Student: The target is a DUF2019 domain-containing protein from Heyndrickxia: MDIQKYINEYIDSCILHGCATEEGNDKLINKSYKKIITNYNNLKRLDDIGLKALVKLLDHSNLSVQLWSASHLLSFNENLSKNKLEKLLLETGIVSLNAEITLEEWGNNQLRF

The starting minibinder has 75 residues: MKSVEELKKEMSEKGFVKYKYLDKLEEKFKSGEITIEELSKYLILAYQISGDPDSDEDEFIELKKELVEEVEANQ

Co-folded model of the target and the binder:
């Protein structure tokens, strides 16, 4: 059981994705995105234990961690996730734009996480 | 050389970024709300959130570069 490894890699990949996005490093953005998805799927397979770990990440200090954890929790706890994404809309920059697209895709039943 | 509208259509038809997001981003750039660098980053995020997961990432990157260059040239 590697839940702490999955949590740590999820966090690190979210932070790297945020940094790579701010720098405009296309290849690193895509590589870190794939690592986010991999570790999310690993946490999701652990059911309640994995989902509870994601819920705790909603309060992480890094905005990218908040964004990705809220996005991934939409199908499991819609109200909590939407409340967090709506708060992220108040941020400036790329995190707020990402939250906007995520909420629109969710509202149209087209989000694919 | 393809126009901005032709590149936007190609992006959407290939499943990279939906046309509505391409329109929104172009308008934000034209209005000065976002920079050309922000447009480029937002296109990547739009692809990650709403794009076809089976699509060709390298092709998206090349088409994105073309679109960003053409949008900047037309300002």
């Amino acid at each position: 059981m590697d839940i702490q490894k999955y949590i740590n890699e999820y966090i690190d990949s979210c932070i790297l994705h945020g940094c790579a996005t701010e720098e405009g490093n296309d290849k690193l953005i895509n590589k870190s995105y794939k690592k986010i998805i991999t570790n999310y799927n690993n946490l999701k397979r652990l059911d309640d234990i994995g989902l509870k770990a994601l819920v705790k990440l909603l309060d992480h200090s890094n905005l990218s961690v908040q964004l990705w954890s809220a996005s991934h929790l939409l199908s499991f706890n819609e109200n909590l996730s939407k409340n967090k994404l709506e708060k992220l809309l108040l941020e400036t920059g790329i995190v707020s734009l990402n939250a906007e697209i995520t909420l629109e895709e969710w509202g149209n039943n087209q989000l694919r996480f | 050389m393809k126009s901005v509208e032709e590149l936007k259509k190609e992006m959407s038809e290939k499943g990279f970024v939906k046309y509505k997001y391409l329109d929104k981003l172009e308008e934000k750039f034209k209005s000065g709300e976002i920079t050309i660098e922000e447009l480029s980053k937002y296109l990547i995020l739009a692809y990650q959130i709403s794009g076809d997961p089976d699509s060709d990432e390298d092709e998206f990157i090349e088409l994105k570069k073309e679109l960003v260059e053409e949008v900047e040239a037309n300002q």

Where does it sit?

Tutor: On a mostly helical site. The binder's third helix covers the target's nonpolar I29, I94, L97 and I101, while lysines on its second helix face the acidic E100 and E104. All structures and binding effects here are computed estimates awaiting experimental confirmation.

Student: Does K41->R + E57->M + D58->Q compromise binding relative to the start?

Tutor: Yes, severely, the predictions say. Binder K41 hydrogen-bonds to the backbone of target E22, and binder E57 engages target N30 and K34; D58 has no stable partner. Methionine cannot replace those polar links, though the mutant's placement is too uncertain to show the cause.

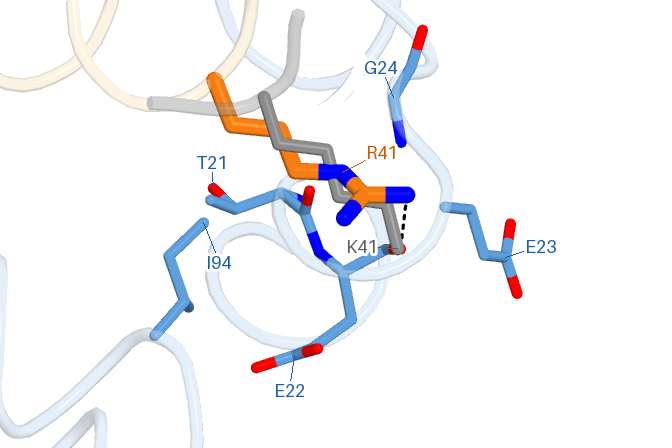
K41->R near target T21, E22 and I94, with the old side chain gray, the new orange and target residues blue. Dashes in these pictures mark polar contacts in a single prediction; the description keeps to bonds found in a majority of the models.

Student: Would Y21->L + K24->P + G51->A hurt the binder's grip?

Tutor: Yes, predicted binding weakens sharply. Binder Y21 hydrogen-bonds to target E105, K24 pairs with target E100, and G51's backbone bonds to target R112. Leucine lacks the hydroxyl, and proline may distort helix 2.

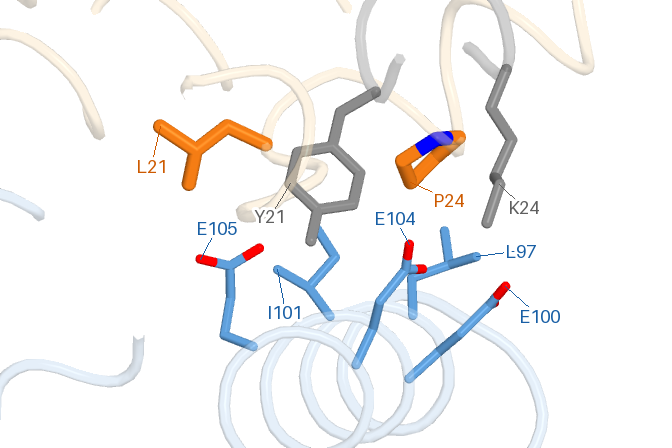
Y21->L + K24->P laid onto the earlier pose, near target E100, I101 and E105.

Student: Tell me whether Y42->T + I49->L + P53->E gains or loses affinity.

Tutor: It loses predicted affinity. The original side chains rest against target L97, I101 and R112, respectively. Shrinking, reshaping or charging them may loosen that fit.

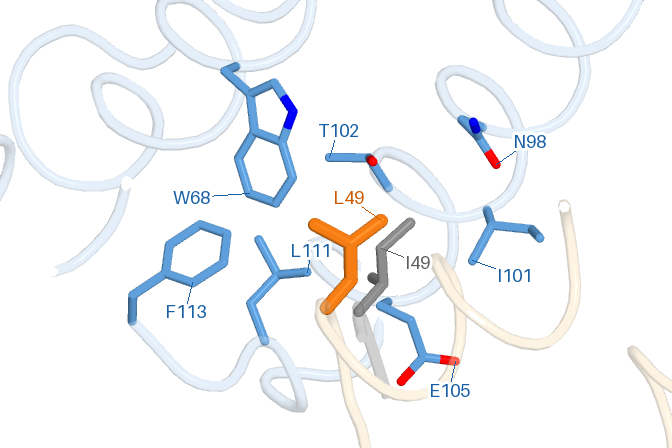
I49->L near target N98, I101 and T102.

Student: Does K24->A + Q48->I + S50->Y compromise binding?

Tutor: Yes, modelled binding falls steeply. Alanine cannot pair with target E100, and isoleucine cannot copy Q48's hydrogen bonds to target H17 and N30. Tyrosine might also crowd target E105, where the small serine sits.

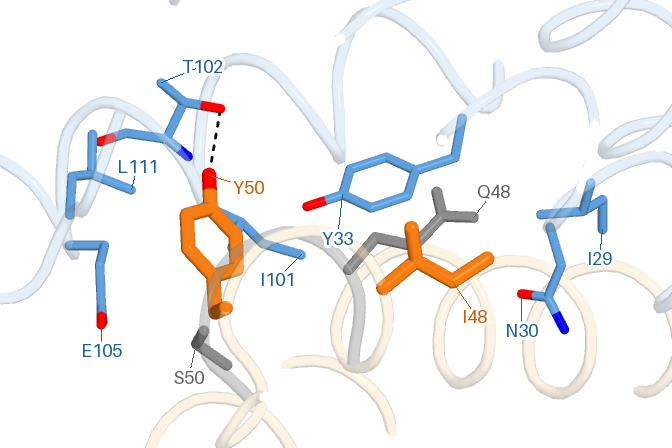
Q48->I + S50->Y near target N30, Y33 and E105.

Student: Would K18->H + Y21->F + K24->M hurt the grip?

Tutor: Yes, it is expected to be much weaker. Binder K18 and Y21 both engage target E105, while K24 meets target E100. Removing positive charges and a hydroxyl probably leaves this acidic patch poorly matched.

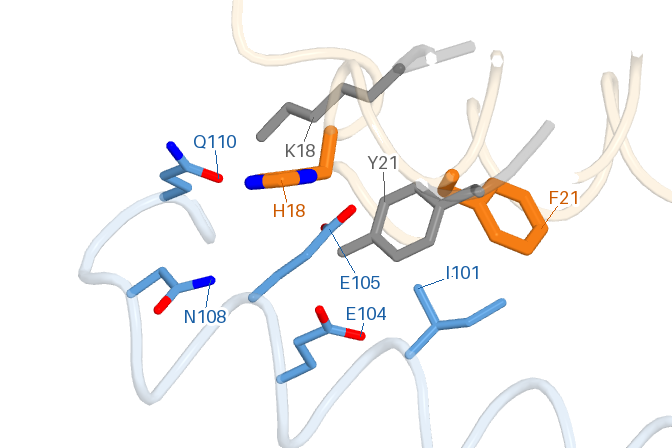
K18->H + Y21->F near target E104, E105 and Q110.

Student: Does K20->R + K28->T + I49->L gain or lose affinity?

Tutor: It loses a great deal of computed affinity. Binder K20 pairs with target E104, I49 touches target N98 and I101, and K28 has no lasting contact. Arginine keeps the charge and leucine stays nonpolar, so shape may matter, but no change is isolated.

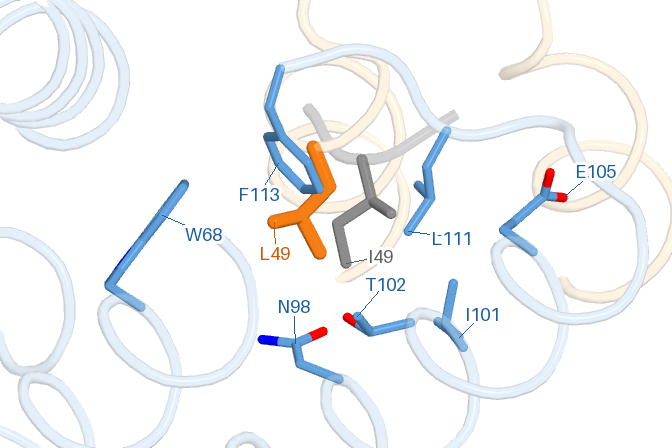
I49->L beside target N98, I101 and E105.

Student: Does Y47->W + Q48->L + N74->E compromise binding?

Tutor: No, it's a large predicted improvement, and this mutant becomes the current lead. On helix 3, W47 gains a contact with target N30. L48 gives up glutamine's side-chain hydrogen bonds but nestles against target I29, N30 and Y33, its backbone bonding to Y33 and R112. Binder position 74 stays out of contact. Better nonpolar packing plausibly helps, though the changes share the credit.

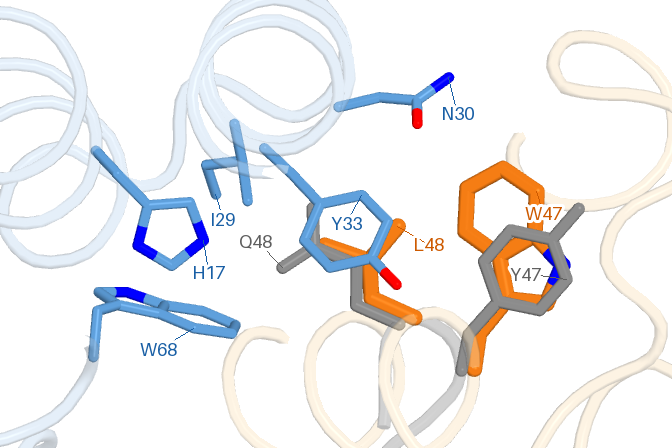
Q48->L + Y47->W near target I29, N30 and Y33.

Student: Would I36->V hurt this lead's grip?

Tutor: Yes, predicted binding drops drastically, and the mutant cannot be placed reliably. Binder I36 has no persistent target contact, so the interface doesn't explain this. Its extra carbon may support the binder's fold.

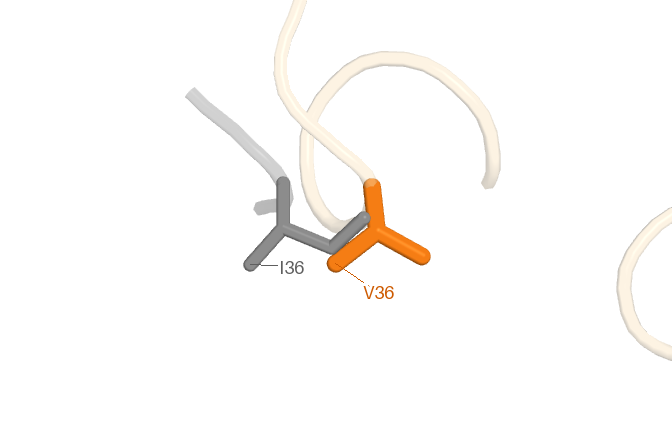
I36->V, with no target residue close enough to draw.

Student: Tell me whether Y42->M + W47->H + S50->Y gains or loses affinity.

Tutor: It loses heavily in the predictions. Large rings against target L97 and N30 give way to smaller groups, while bulk arrives beside target E105. Lost packing and crowding could both contribute.

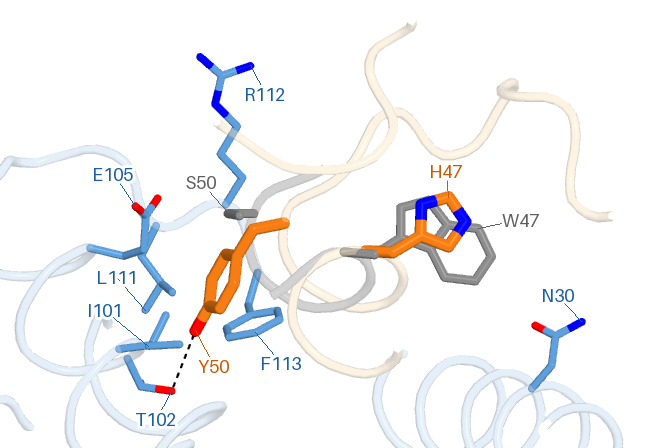
S50->Y + W47->H near target N30, E105 and R112.

Student: Does M11->L + Y19->K + E33->K compromise binding?

Tutor: No, modelled binding improves, and all three carry forward. These binder positions, in helix 1, helix 2 and a loop, have no stable target contact before or after. A salt bridge from binder K24 to target E104 even disappears, so contacts leave the gain unexplained.

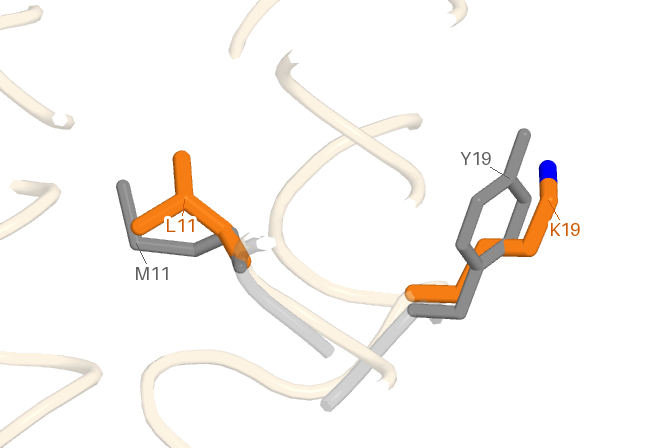
M11->L + Y19->K, with no target residue near enough to show.

Student: Would K41->Y + L48->W + S50->E hurt the grip?

Tutor: Yes, computed binding is far weaker. Bulky rings may not fit where K41 meets target T21 and E22, or where L48 meets target I29 and Y33. The new glutamate could also repel target E105.

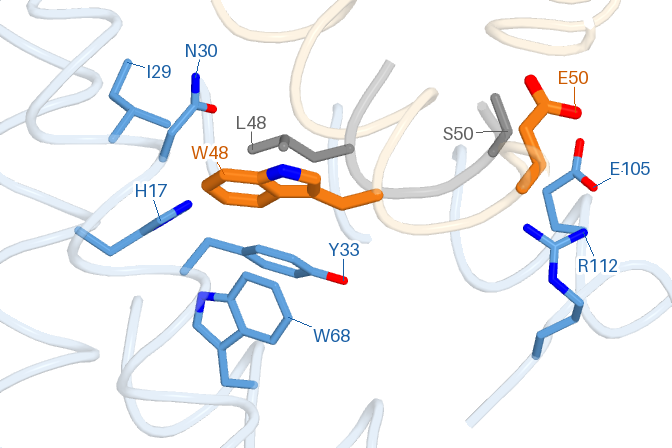
L48->W + S50->E near target I29, Y33 and E105.

Student: Does I44->Y + L45->V + E57->Y gain or lose affinity?

Tutor: It suffers a large predicted loss. The tyrosines make new hydrogen bonds to target H17 and the D26 backbone. However, binder positions 41 and 45 lose their packing against target T21, and W47 and L48 lose theirs against target N30. The new bonds apparently cannot offset a poorer fit.

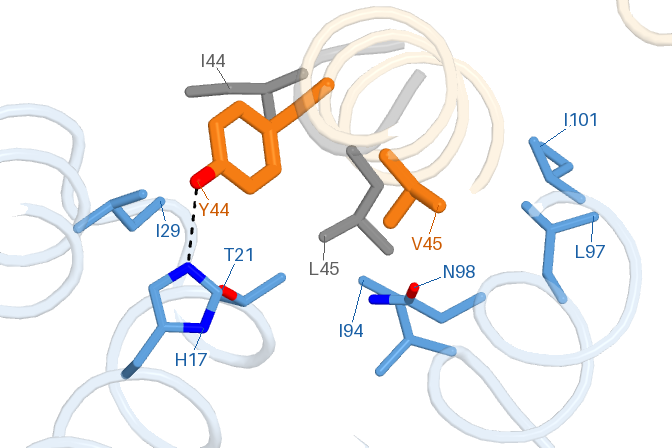
L45->V + I44->Y near target H17, T21 and I94.

Student: Does K20->R + S50->K + E57->Q compromise binding relative to the current lead?

Tutor: Yes, greatly, by prediction. Binder K20 bridges target E104 and E105, S50 touches E105, and E57 bonds to target N30. A lysine near glutamate looks attractive but may be too long here; without a dependable mutant pose, that remains a guess.

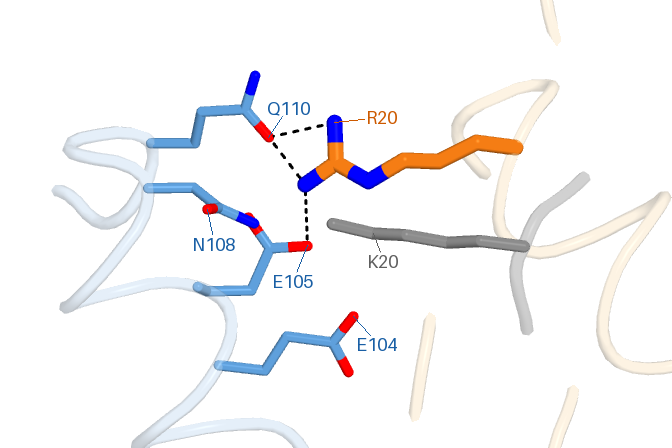
K20->R near target E104, E105 and N108.

Student: Would K20->H + G51->Y + E57->Y hurt the grip?

Tutor: Yes, a major weakening is expected. Mostly neutral histidine probably forfeits lysine's salt bridges. The tyrosines could disturb the glycine loop's bond to target R112 and helix 4's bond to target N30.

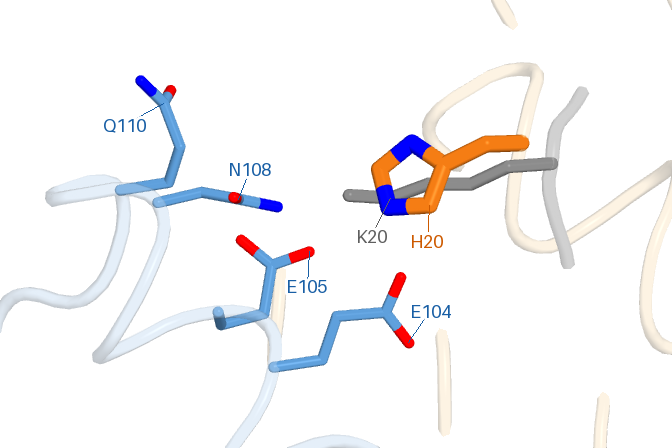
K20->H near target E104, E105 and Q110.

Student: Tell me whether L45->Q + L48->R + P53->A gains or loses affinity.

Tutor: Its modelled affinity is far lower. Binder Q45 adds hydrogen bonds to target T21 and N98, and R48 adds one to target N30. Yet position 48 loses target I29, and position 53 loses target R112. Burying polar groups may cost more than their bonds repay.

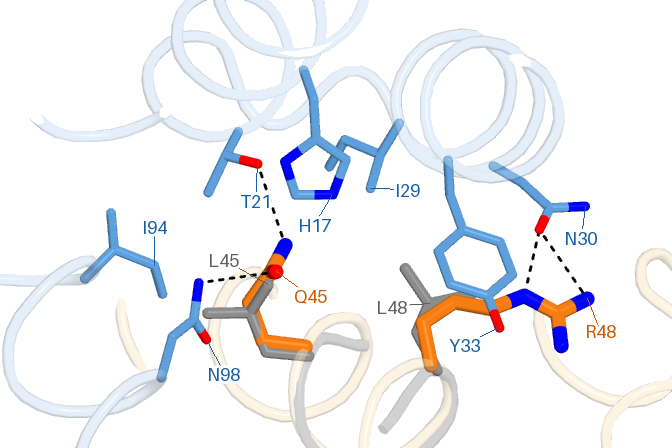
L45->Q + L48->R near target T21, N30 and N98.

Student: Does L25->G compromise binding?

Tutor: No, it's a predicted improvement, and it is kept. On helix 2, leucine only grazes target L97, and glycine has no steady partner. Binder K28 now pairs with target E100, and K41 and Y42 reach target I94 and I101, although some packing elsewhere goes. Removing the side chain may let the helices settle differently.

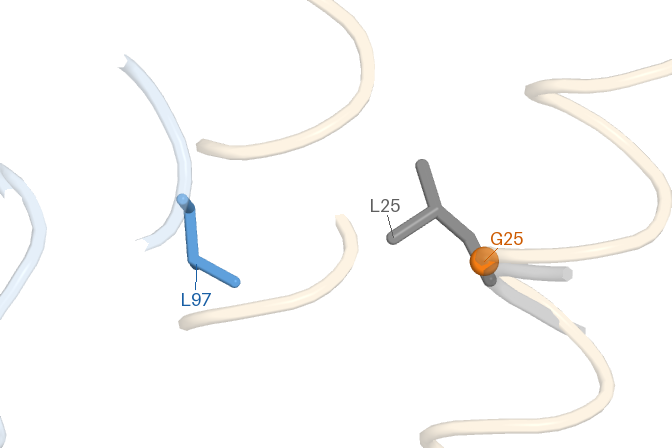
L25->G beside target L97.

Student: Which design is best overall?

Tutor: The one carrying M11->L + Y19->K + L25->G + E33->K + Y47->W + Q48->L + N74->E, predicted to bind far better than the start: MKSVEELKKELSEKGFVKKKYLDKGEEKFKSGKITIEELSKYLILAWLISGDPDSDEDEFIELKKELVEEVEAEQ

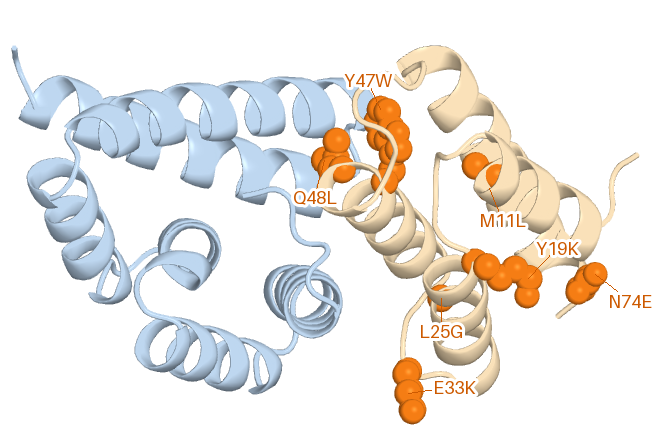
The final complex, with the target pale blue, the binder pale orange and side chains differing from the start as orange spheres.

Student: What does this target want from a binder?

Tutor: The predictions favor a largely nonpolar face on helix 3: aliphatic I44, L45, L48 and I49, with aromatic Y42 and W47, flanked by K41 and small S50 and G51. Binder lysines 18, 20, 24 and 28, plus Y21's hydroxyl, match the target's acidic E100, E104 and E105. On helix 4, E57, D58 and K64 supply polar partners for target N30, K27 and D26.

They disfavor trimming binder I36. Mutants with polar residues at 45 and 48, bulk at 50 or 51, or replaced interface lysines also fare poorly, though those changes only appear in combinations.